Study guide: how a small binder engages a DUF2971 domain-containing protein

The surface the binder covers is mostly greasy, with a polar rim. Helices offer aromatic and aliphatic side chains, a neighboring strand presents backbone that another strand can pair with, and a loop at one end adds small and polar residues. The target is the DUF2971 domain-containing protein from the Klebsiella/Raoultella group, and the chain shown may be only one domain of it. Both the structures and the outcomes below are computed, not measured.

Target sequence: MTATTDHECFTQPDTENISLWKYMDFTKFMALITYQKLYACRSDLFDDPYEGTYPRKIMKYIQELKEEEVEDNAKFARAIYDFNKKLRKATYISCWHANDFESAAMWDLYSKNDASVAIETTYSDLKNILPSEAMLGLVNYIDYDKEIFPMGNVFYAFTHKRKSFEHEREVRFLIQNLPIDKKITKWILIVL

Starting binder, a 64-residue minibinder: MFRIYFYDPNNALRQAFQRALREFQRLLSSGFNDEEDREELIRILSRLYILYLEFLRQRRRRRR

Predicted structure:
Amino acid sequence: MTATTDHECFTQPDTENISLWKYMDFTKFMALITYQKLYACRSDLFDDPYEGTYPRKIMKYIQELKEEEVEDNAKFARAIYDFNKKLRKATYISCWHANDFESAAMWDLYSKNDASVAIETTYSDLKNILPSEAMLGLVNYIDYDKEIFPMGNVFYAFTHKRKSFEHEREVRFLIQNLPIDKKITKWILIVL
Amino acid sequence: MFRIYFYDPNNALRQAFQRALREFQRLLSSGFNDEEDREELIRILSRLYILYLEFLRQRRRRRR
């Protein structure tokens, strides 16, 4: 069984042999090798407040809608926007970094108060160990002040980041669980 | 394939961690086919925890 990659919201790399890196503290690494599970964090808990949200032009469009002038497309866009806050508490994300080499900056970030571990794999290997409920793809980086993404699918908000983070070269997988529950993390069974 | 790297910038235990992690990677490659592989895994995990405790002890002793 393999991760889902045939989806309009999930951009695929030109080749699947690219190297991916995940940095984690030692205790999370021990959980991985003991239980064969990867950690995914709920998207509303990320430090970047733009995670899972919309570019400025979309925000202004929604704010300026008049009820008398609203047609079906505008009502749909408002409904997705209003539901997004709930979706941020139902979407669990695991972040990987595409790079040919280890990153000193990433090591510094994860080794502050604990020993840290990096796992190197390939896009194809990660895809093959994940269950089909995981949706895997590249992050798209845009200028949230000047650009937009489509409102027709809820996943677009979770597969875009601000351009200032472009250096991360992030690959992520998502699992979306409805109905919403209290869990702030999910552990994803994988096949090692 | 997975490759696993340990980071200790002051490096006193780095080689011991890397050796234990290489043993774990070899065990993964063998596929965990018998009870002896399970015993070897427990031994490797125990060694990793002991090394981690010593890493924490050494970090507490360092001044700056």

In the starting model, binder strand 1 lies along a target strand. The backbones of Arg3, Tyr5 and Tyr7 pair with target Glu120, Ala118 and Ser116. Between them, binder Ile4 rests on target Phe29 and Phe6 on target Phe26 and Ala115. Two binder helices cover the greasy helical patch: Phe17, Leu21 and Phe24 from helix 1, Leu45, Leu48 and Tyr52 from helix 2. Each candidate below is judged against the parent sequence, meaning the best design so far.

1. Q: Could Phe17 to Leu, in binder helix 1, cost the binder some of its grip on the target? A: Yes, the predicted grip loosens, and the parent sequence stays. Phe17 lies against target Phe26 in the parent, whereas the model with Leu17 settles on no pose it trusts. Leucine is still greasy but has no aromatic ring, which may leave Phe26 less well covered.

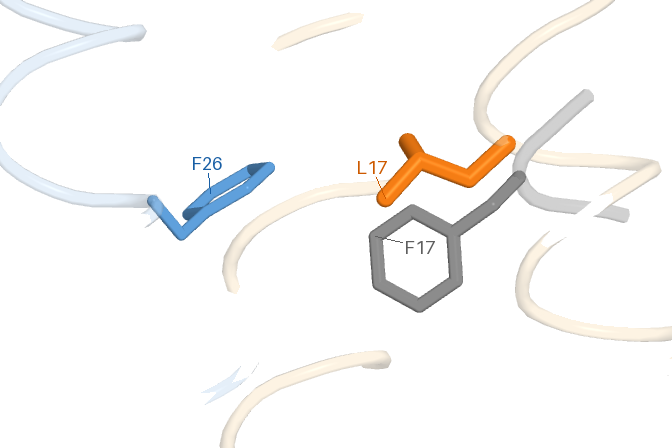
Phe17 to Leu, with the old side chain in gray, the new one in orange and target Phe26 in blue. Here and below, any dashes link polar atoms that lie close in one sampled model; the discussion ignores those that don't recur across predictions.

2. Q: How would Phe17 to Asp, at the same helix 1 position, change the binder's engagement with the target? A: It leaves predicted engagement about unchanged, so the parent sequence is kept. Asp17 has no steady target contact, and the pose shifts. Binder Leu21 and Phe24 lose target Phe29 and Ile33, while Pro9 and Asn10 gain contacts with target Asn113. The new contacts may offset the lost ones, though a list of contacts alone cannot prove it.

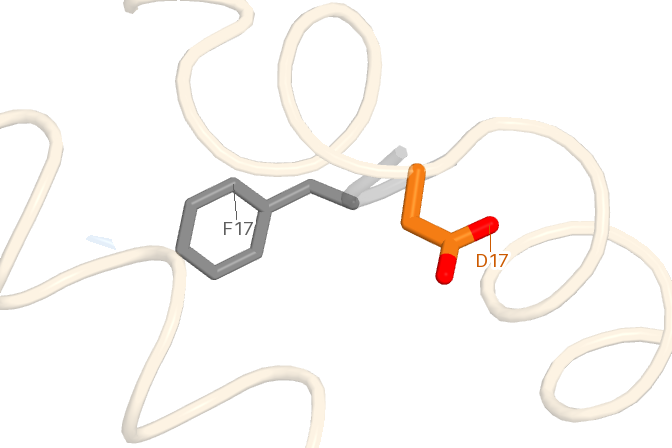
Phe17 to Asp, with no target residue close enough to be drawn.

3. Q: Is Phe6 to Gly, in the middle of binder strand 1, harmful or helpful? A: Harmful, apparently: predicted binding worsens and the parent sequence stands. Phe6 covers target Phe26 and Ala115, and with Gly6 the model is no longer sure how the binder sits. Glycine has no side chain to fill that greasy spot, a likely reason for the loss.

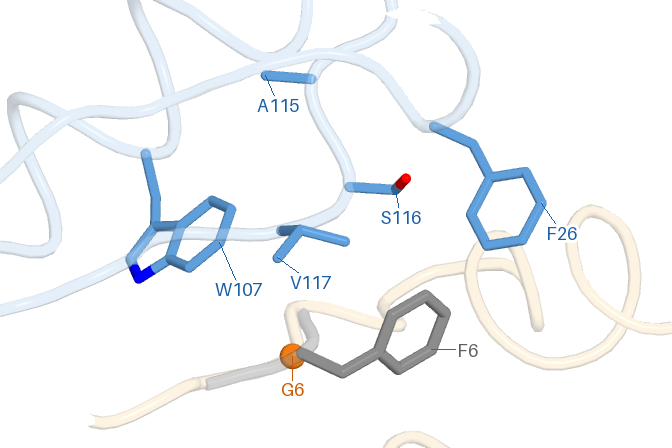
Phe6 to Gly, with target Phe26, Trp107, Ala115, Ser116 and Val117.

4. Q: I'm curious, and would appreciate your insight, about whether Phe6 to Tyr leaves the target bound more firmly than the parent sequence does. A: No, less firmly, by prediction, and the parent sequence remains. Tyrosine keeps the ring that Phe6 lays on target Phe26 and Ala115, yet the predicted pose becomes unreliable. The one addition is a polar hydroxyl, which may be poorly accommodated here.

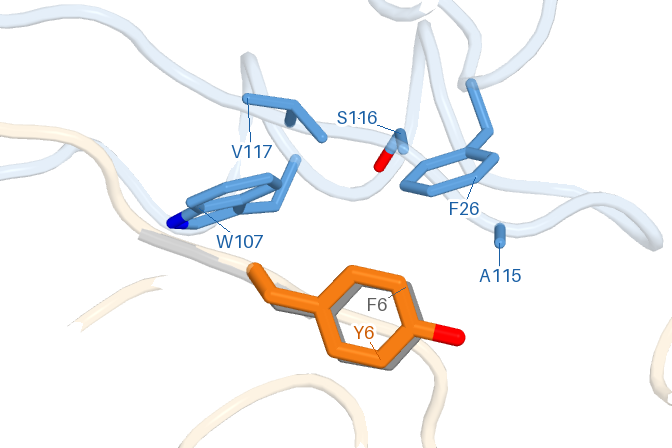
Phe6 to Tyr, with target Phe26, Trp107, Ala115, Ser116 and Val117.

5. Q: Could Phe6 to Ser cost the binder some of its grip? A: Yes, the grip is predicted to loosen, and the mutation is not carried forward. Serine is small and polar where Phe6 is large and greasy, so it probably cannot replace the cover over target Phe26 and Ala115. No dependable placement emerges for Ser6.

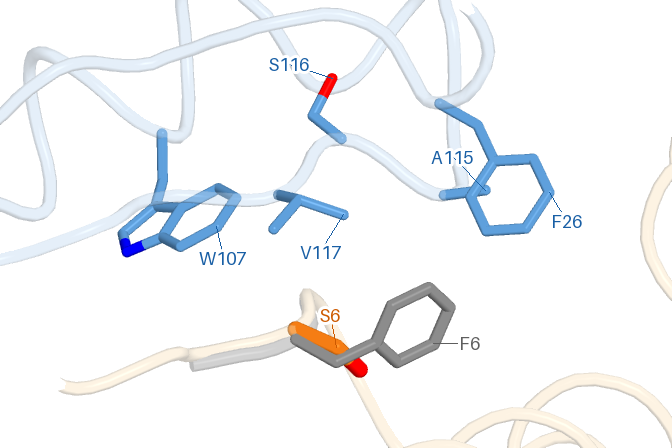
Phe6 to Ser, with target Phe26, Trp107, Ala115, Ser116 and Val117.

6. Q: How would Phe6 to Asn change the binder's engagement? A: It weakens engagement, according to the prediction, and the parent sequence is retained. Asparagine is bigger than serine but still polar, and again the modelled complex is uncertain. Its amide seems a poor substitute for a ring beside target Phe26 and Ala115.

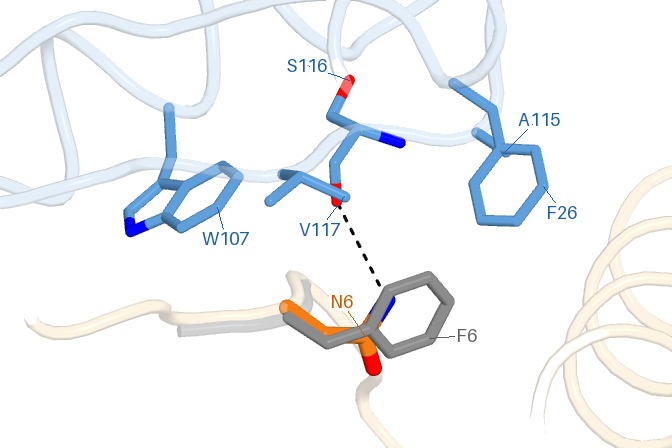
Phe6 to Asn, with target Phe26, Trp107, Ala115, Ser116 and Val117.

7. Q: Is Tyr5 to Val, also in binder strand 1, harmful or helpful? A: Harmful, apparently, with predicted binding worse than the parent sequence, which stays in place. Tyr5 does several jobs: it packs on target Trp21, Trp107 and Ala118, hydrogen-bonds to target Glu120, and pairs backbone to backbone with Ala118. Val5 yields no trustworthy pose. Valine lacks both the ring and the hydroxyl, so it likely gives up much of the packing and the bond to Glu120.

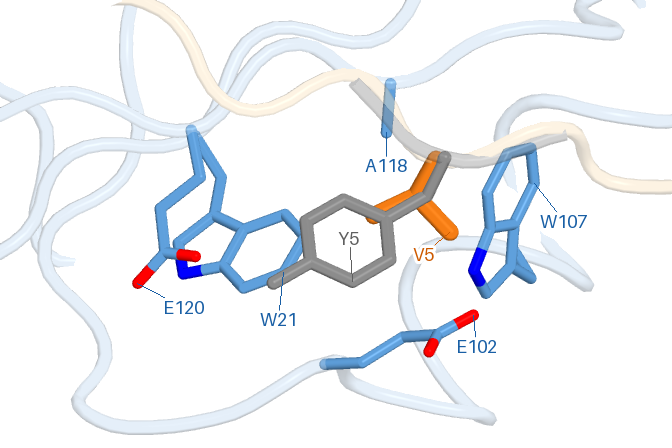
Tyr5 to Val, with target Trp21, Glu102, Trp107, Ala118 and Glu120.

8. Q: I'd value your insight on whether Leu48 to Met, in binder helix 2, leaves the target bound more firmly than the parent sequence does. A: No, less firmly, as predicted, so Leu48 stays. Leu48 rests on target Met30, and with Met48 the model loses confidence in the arrangement. Both side chains are greasy and similar in size, so the contacts do not explain the drop.

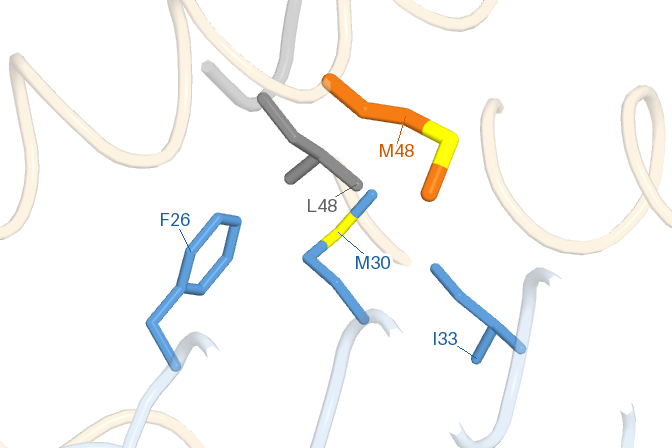
Leu48 to Met, with target Phe26, Met30 and Ile33.

9. Q: Could Phe2 to Arg, in the loop before strand 1, together with Leu45 to Lys in helix 2, cost the binder some of its grip? A: No, the predicted grip stays about as before, and the parent sequence is kept. Phe2 packs on target Ile119, Thr121 and Ile129. Arg2 instead forms a salt bridge with target Glu120, pairs with its backbone and hydrogen-bonds to target Ser19. Lys45 keeps Ile33 but loses Met30, and Met1 gives up its backbone bonds to target Thr121 and Asp125. Charge attraction may make up for lost greasy contact, but the two mutations cannot be judged separately.

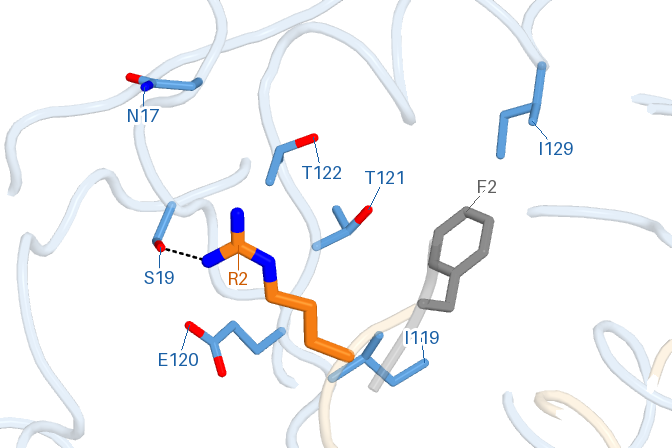
Phe2 to Arg, with target Asn17, Ser19, Ile119, Glu120, Thr121, Thr122 and Ile129.

10. Q: How would Ile4 to Phe, in binder strand 1, change engagement with the target? A: It strengthens predicted engagement, and this candidate becomes the new parent sequence. Ile4 touches target Phe29; Phe4 keeps that contact and adds target Ile119. The larger aromatic side chain probably covers more of the greasy surface. Elsewhere, Tyr5 trades packing on Ala118 for Glu120, and Tyr52 gains target Thr27.

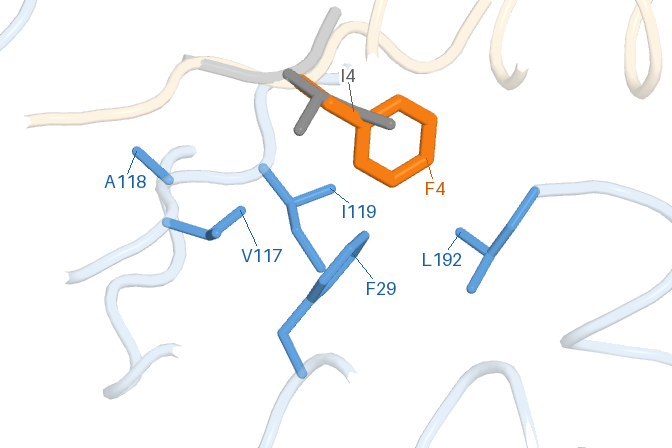
Ile4 to Phe, with target Phe29, Val117, Ala118, Ile119 and Leu192.

11. Q: Is Phe4 to Val, at the position just changed, harmful or helpful? A: Very harmful, apparently: predicted binding falls far below the parent sequence, which keeps Phe4. That residue spans target Phe29 and Ile119, and no credible pose survives with Val4. Valine is greasy but much smaller, so it likely leaves part of this surface uncovered.

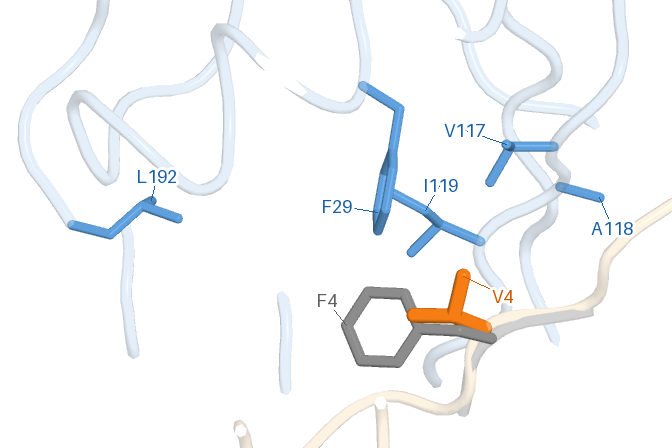
Phe4 to Val, with target Phe29, Val117, Ala118, Ile119 and Leu192.

12. Q: Does Phe17 to Tyr, back in helix 1, leave the target bound more firmly than the parent sequence does? I'd be glad of your insight. A: No, far less firmly, in the prediction, and Phe17 is kept. The parent ring sits on target Phe26, but with Tyr17 the model cannot commit to a pose. The added hydroxyl may be unwelcome, though the near-neutral Asp17 in the earlier background shows that polarity alone is not a full explanation.

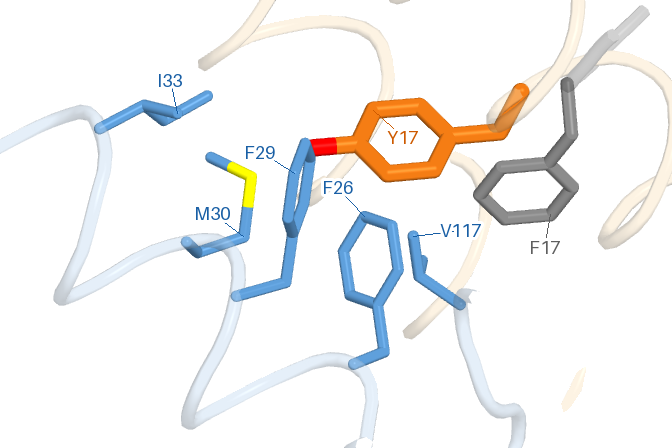
Phe17 to Tyr, with target Phe26, Phe29, Met30, Ile33 and Val117.

13. Q: Could Phe4 to Trp cost the binder some of its grip? A: Yes, the grip is expected to loosen, and Phe4 stays in the parent sequence. Tryptophan is greasy and aromatic like the phenylalanine that meets target Phe29 and Ile119, but the computed pose is not reliable. Its greater bulk may simply be too much for the space.

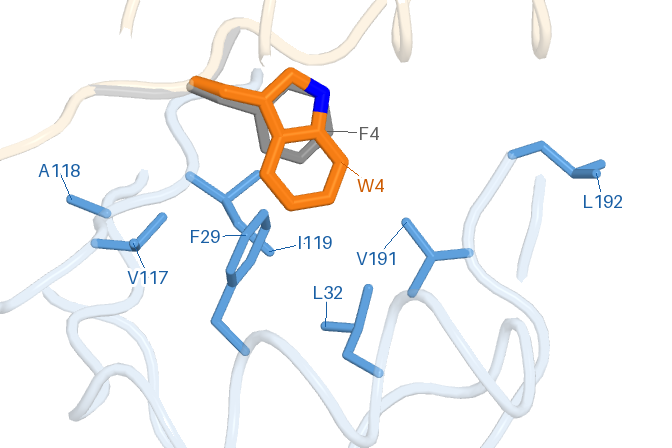
Phe4 to Trp, with target Phe29, Leu32, Val117, Ala118, Ile119, Val191 and Leu192.

14. Q: How would Phe24 to Trp in helix 1, paired with Tyr49 to His in helix 2, change engagement? A: The pair weakens predicted engagement, and neither mutation is carried forward. Trp24 still packs on target Ile33, as Phe24 does. Tyr49 only grazes target Met30, and His49 has no steady contact. Meanwhile Leu48 loses target Phe26, Tyr52 loses Thr27 and Phe55 loses Asp114. Added bulk at 24 might disturb the helices, but the pair cannot be untangled.

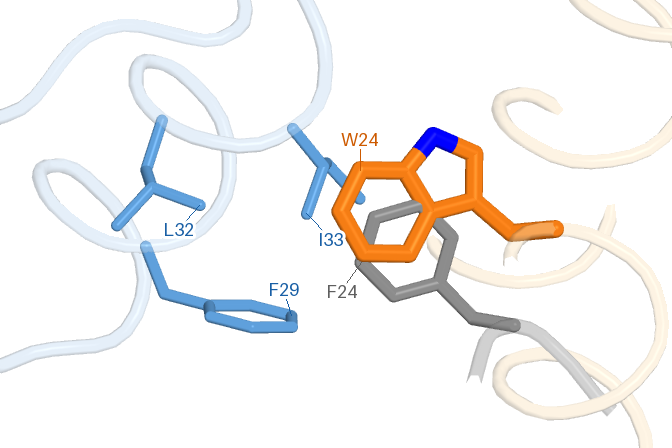
Phe24 to Trp, with target Phe29, Leu32 and Ile33.

15. Q: Are Tyr7 to Asn, in the loop after strand 1, and Tyr49 to Glu, in helix 2, harmful or helpful together? A: Helpful, apparently: predicted binding improves, and both mutations enter the parent sequence. Tyr7 packs on target Trp107 and Ser111 and pairs with the Ser116 backbone; Asn7 keeps only Trp107. Glu49, like Tyr49, makes just a marginal contact with Met30. Leu45 gains Met30 and Tyr52 gains Ala115, while Phe6 loses Phe26 and Tyr52 loses Thr27. This mixed ledger does not clearly explain the gain, nor show which mutation matters.

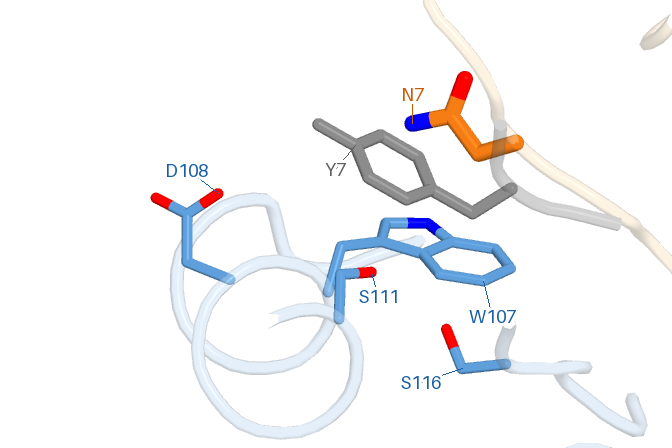
Tyr7 to Asn, with target Trp107, Asp108, Ser111 and Ser116.

16. Q: I wonder, and would welcome your insight, whether Leu45 to Ala, in helix 2, leaves the target bound more firmly than the parent sequence does. A: No, far less firmly, by prediction, so Leu45 remains. Leu45 packs on target Met30 and Ile33, while Ala45 keeps only a faint touch on Met30. Tyr5 also loses Trp107, Phe6 loses Ala115, and Tyr52 loses its hydrogen bond to Asp114. Alanine is probably too short to fill the space leucine occupies.

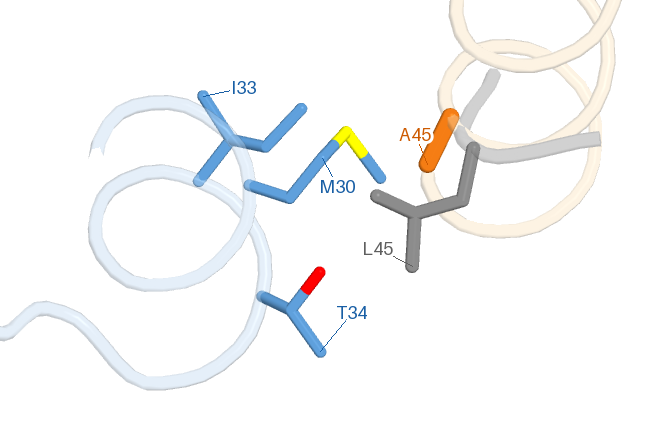
Leu45 to Ala, with target Met30, Ile33 and Thr34.

17. Q: Could Phe32 to Ser, in the loop between the binder helices, cost the binder some of its grip? A: Yes, a great deal of it, in the prediction, and Phe32 is kept. Phe32 packs on target Gln36, and Ser32 leaves the model without a convincing pose. Serine is much smaller and polar, so it likely loses that packing.

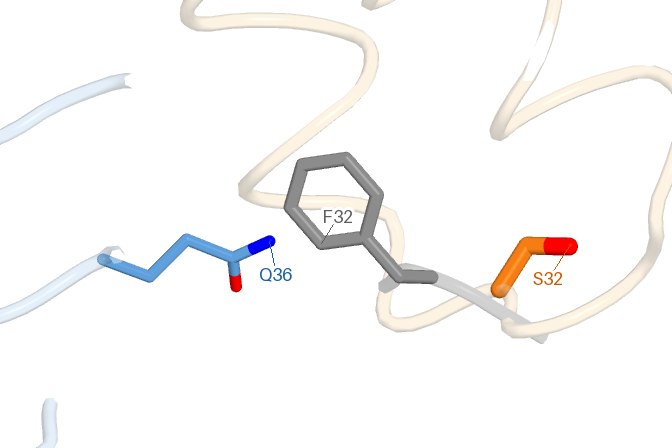
Phe32 to Ser, with target Gln36.

18. Q: How would Met1 to Gly, at the very start of the binder, change engagement? A: It strengthens predicted engagement, and Gly1 joins the parent sequence. The backbone at position 1 bonds to target Thr121 and Asp125 before and after, so those bonds do not need the methionine side chain. Asn7 regains backbone pairing with Ser116 and Leu21 gains Val117, while Tyr5 loses Trp107 and Tyr52 loses Asp114. Why the balance is favorable is not evident from the contacts.

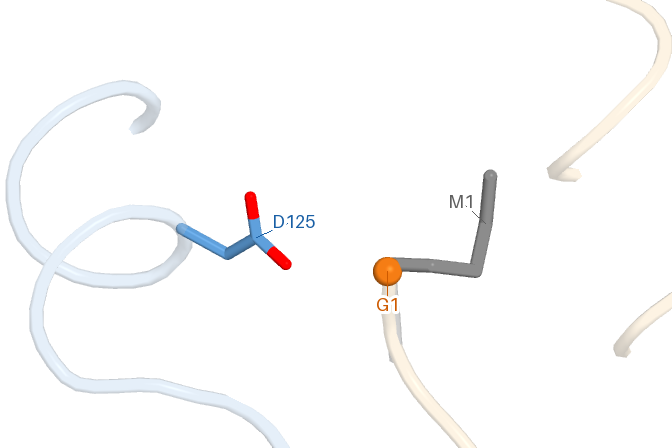
Met1 to Gly, with target Asp125.

The best design overall is therefore the one carrying Met1 to Gly, Ile4 to Phe, Tyr7 to Asn and Tyr49 to Glu. It is predicted to bind far better than the starting binder, with a confidently modelled interface.

Final binder: GFRFYFNDPNNALRQAFQRALREFQRLLSSGFNDEEDREELIRILSRLEILYLEFLRQRRRRRR

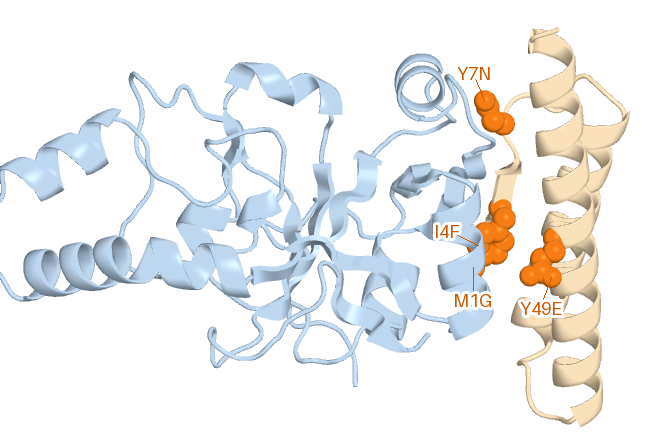
The whole final complex, with the target in pale blue, the binder in pale orange and the side chains that differ from the start as orange spheres.

What does this target want from a binder? The predictions favor a strand that pairs with target residues 116 to 120 and places well-sized greasy side chains on either side of that pairing. Position 4 favors phenylalanine: isoleucine does less well, and valine and tryptophan fare worse than phenylalanine. Position 6 also favors phenylalanine, since glycine, serine, asparagine and even tyrosine all lose ground. Position 5 favors tyrosine over valine, the only alternative tried.

On the helices, position 45 needs more reach than alanine offers; lysine is tolerated only in a pair with Arg2, so its own effect is unknown. Leucine is preferred over methionine at 48, for reasons that stay unclear. At 17, phenylalanine outperforms leucine and tyrosine, while aspartate comes out about even through a shifted pose. In the loop, phenylalanine at 32 is worth keeping over serine.

The rim is more forgiving. Glycine serves well at position 1, where the backbone makes the bonds, and asparagine at 7 with glutamate at 49 helps as a pair. The main things to avoid are shrinking the greasy contacts at 4, 6, 32 and 45, and assuming that a similar or larger side chain will fit equally well.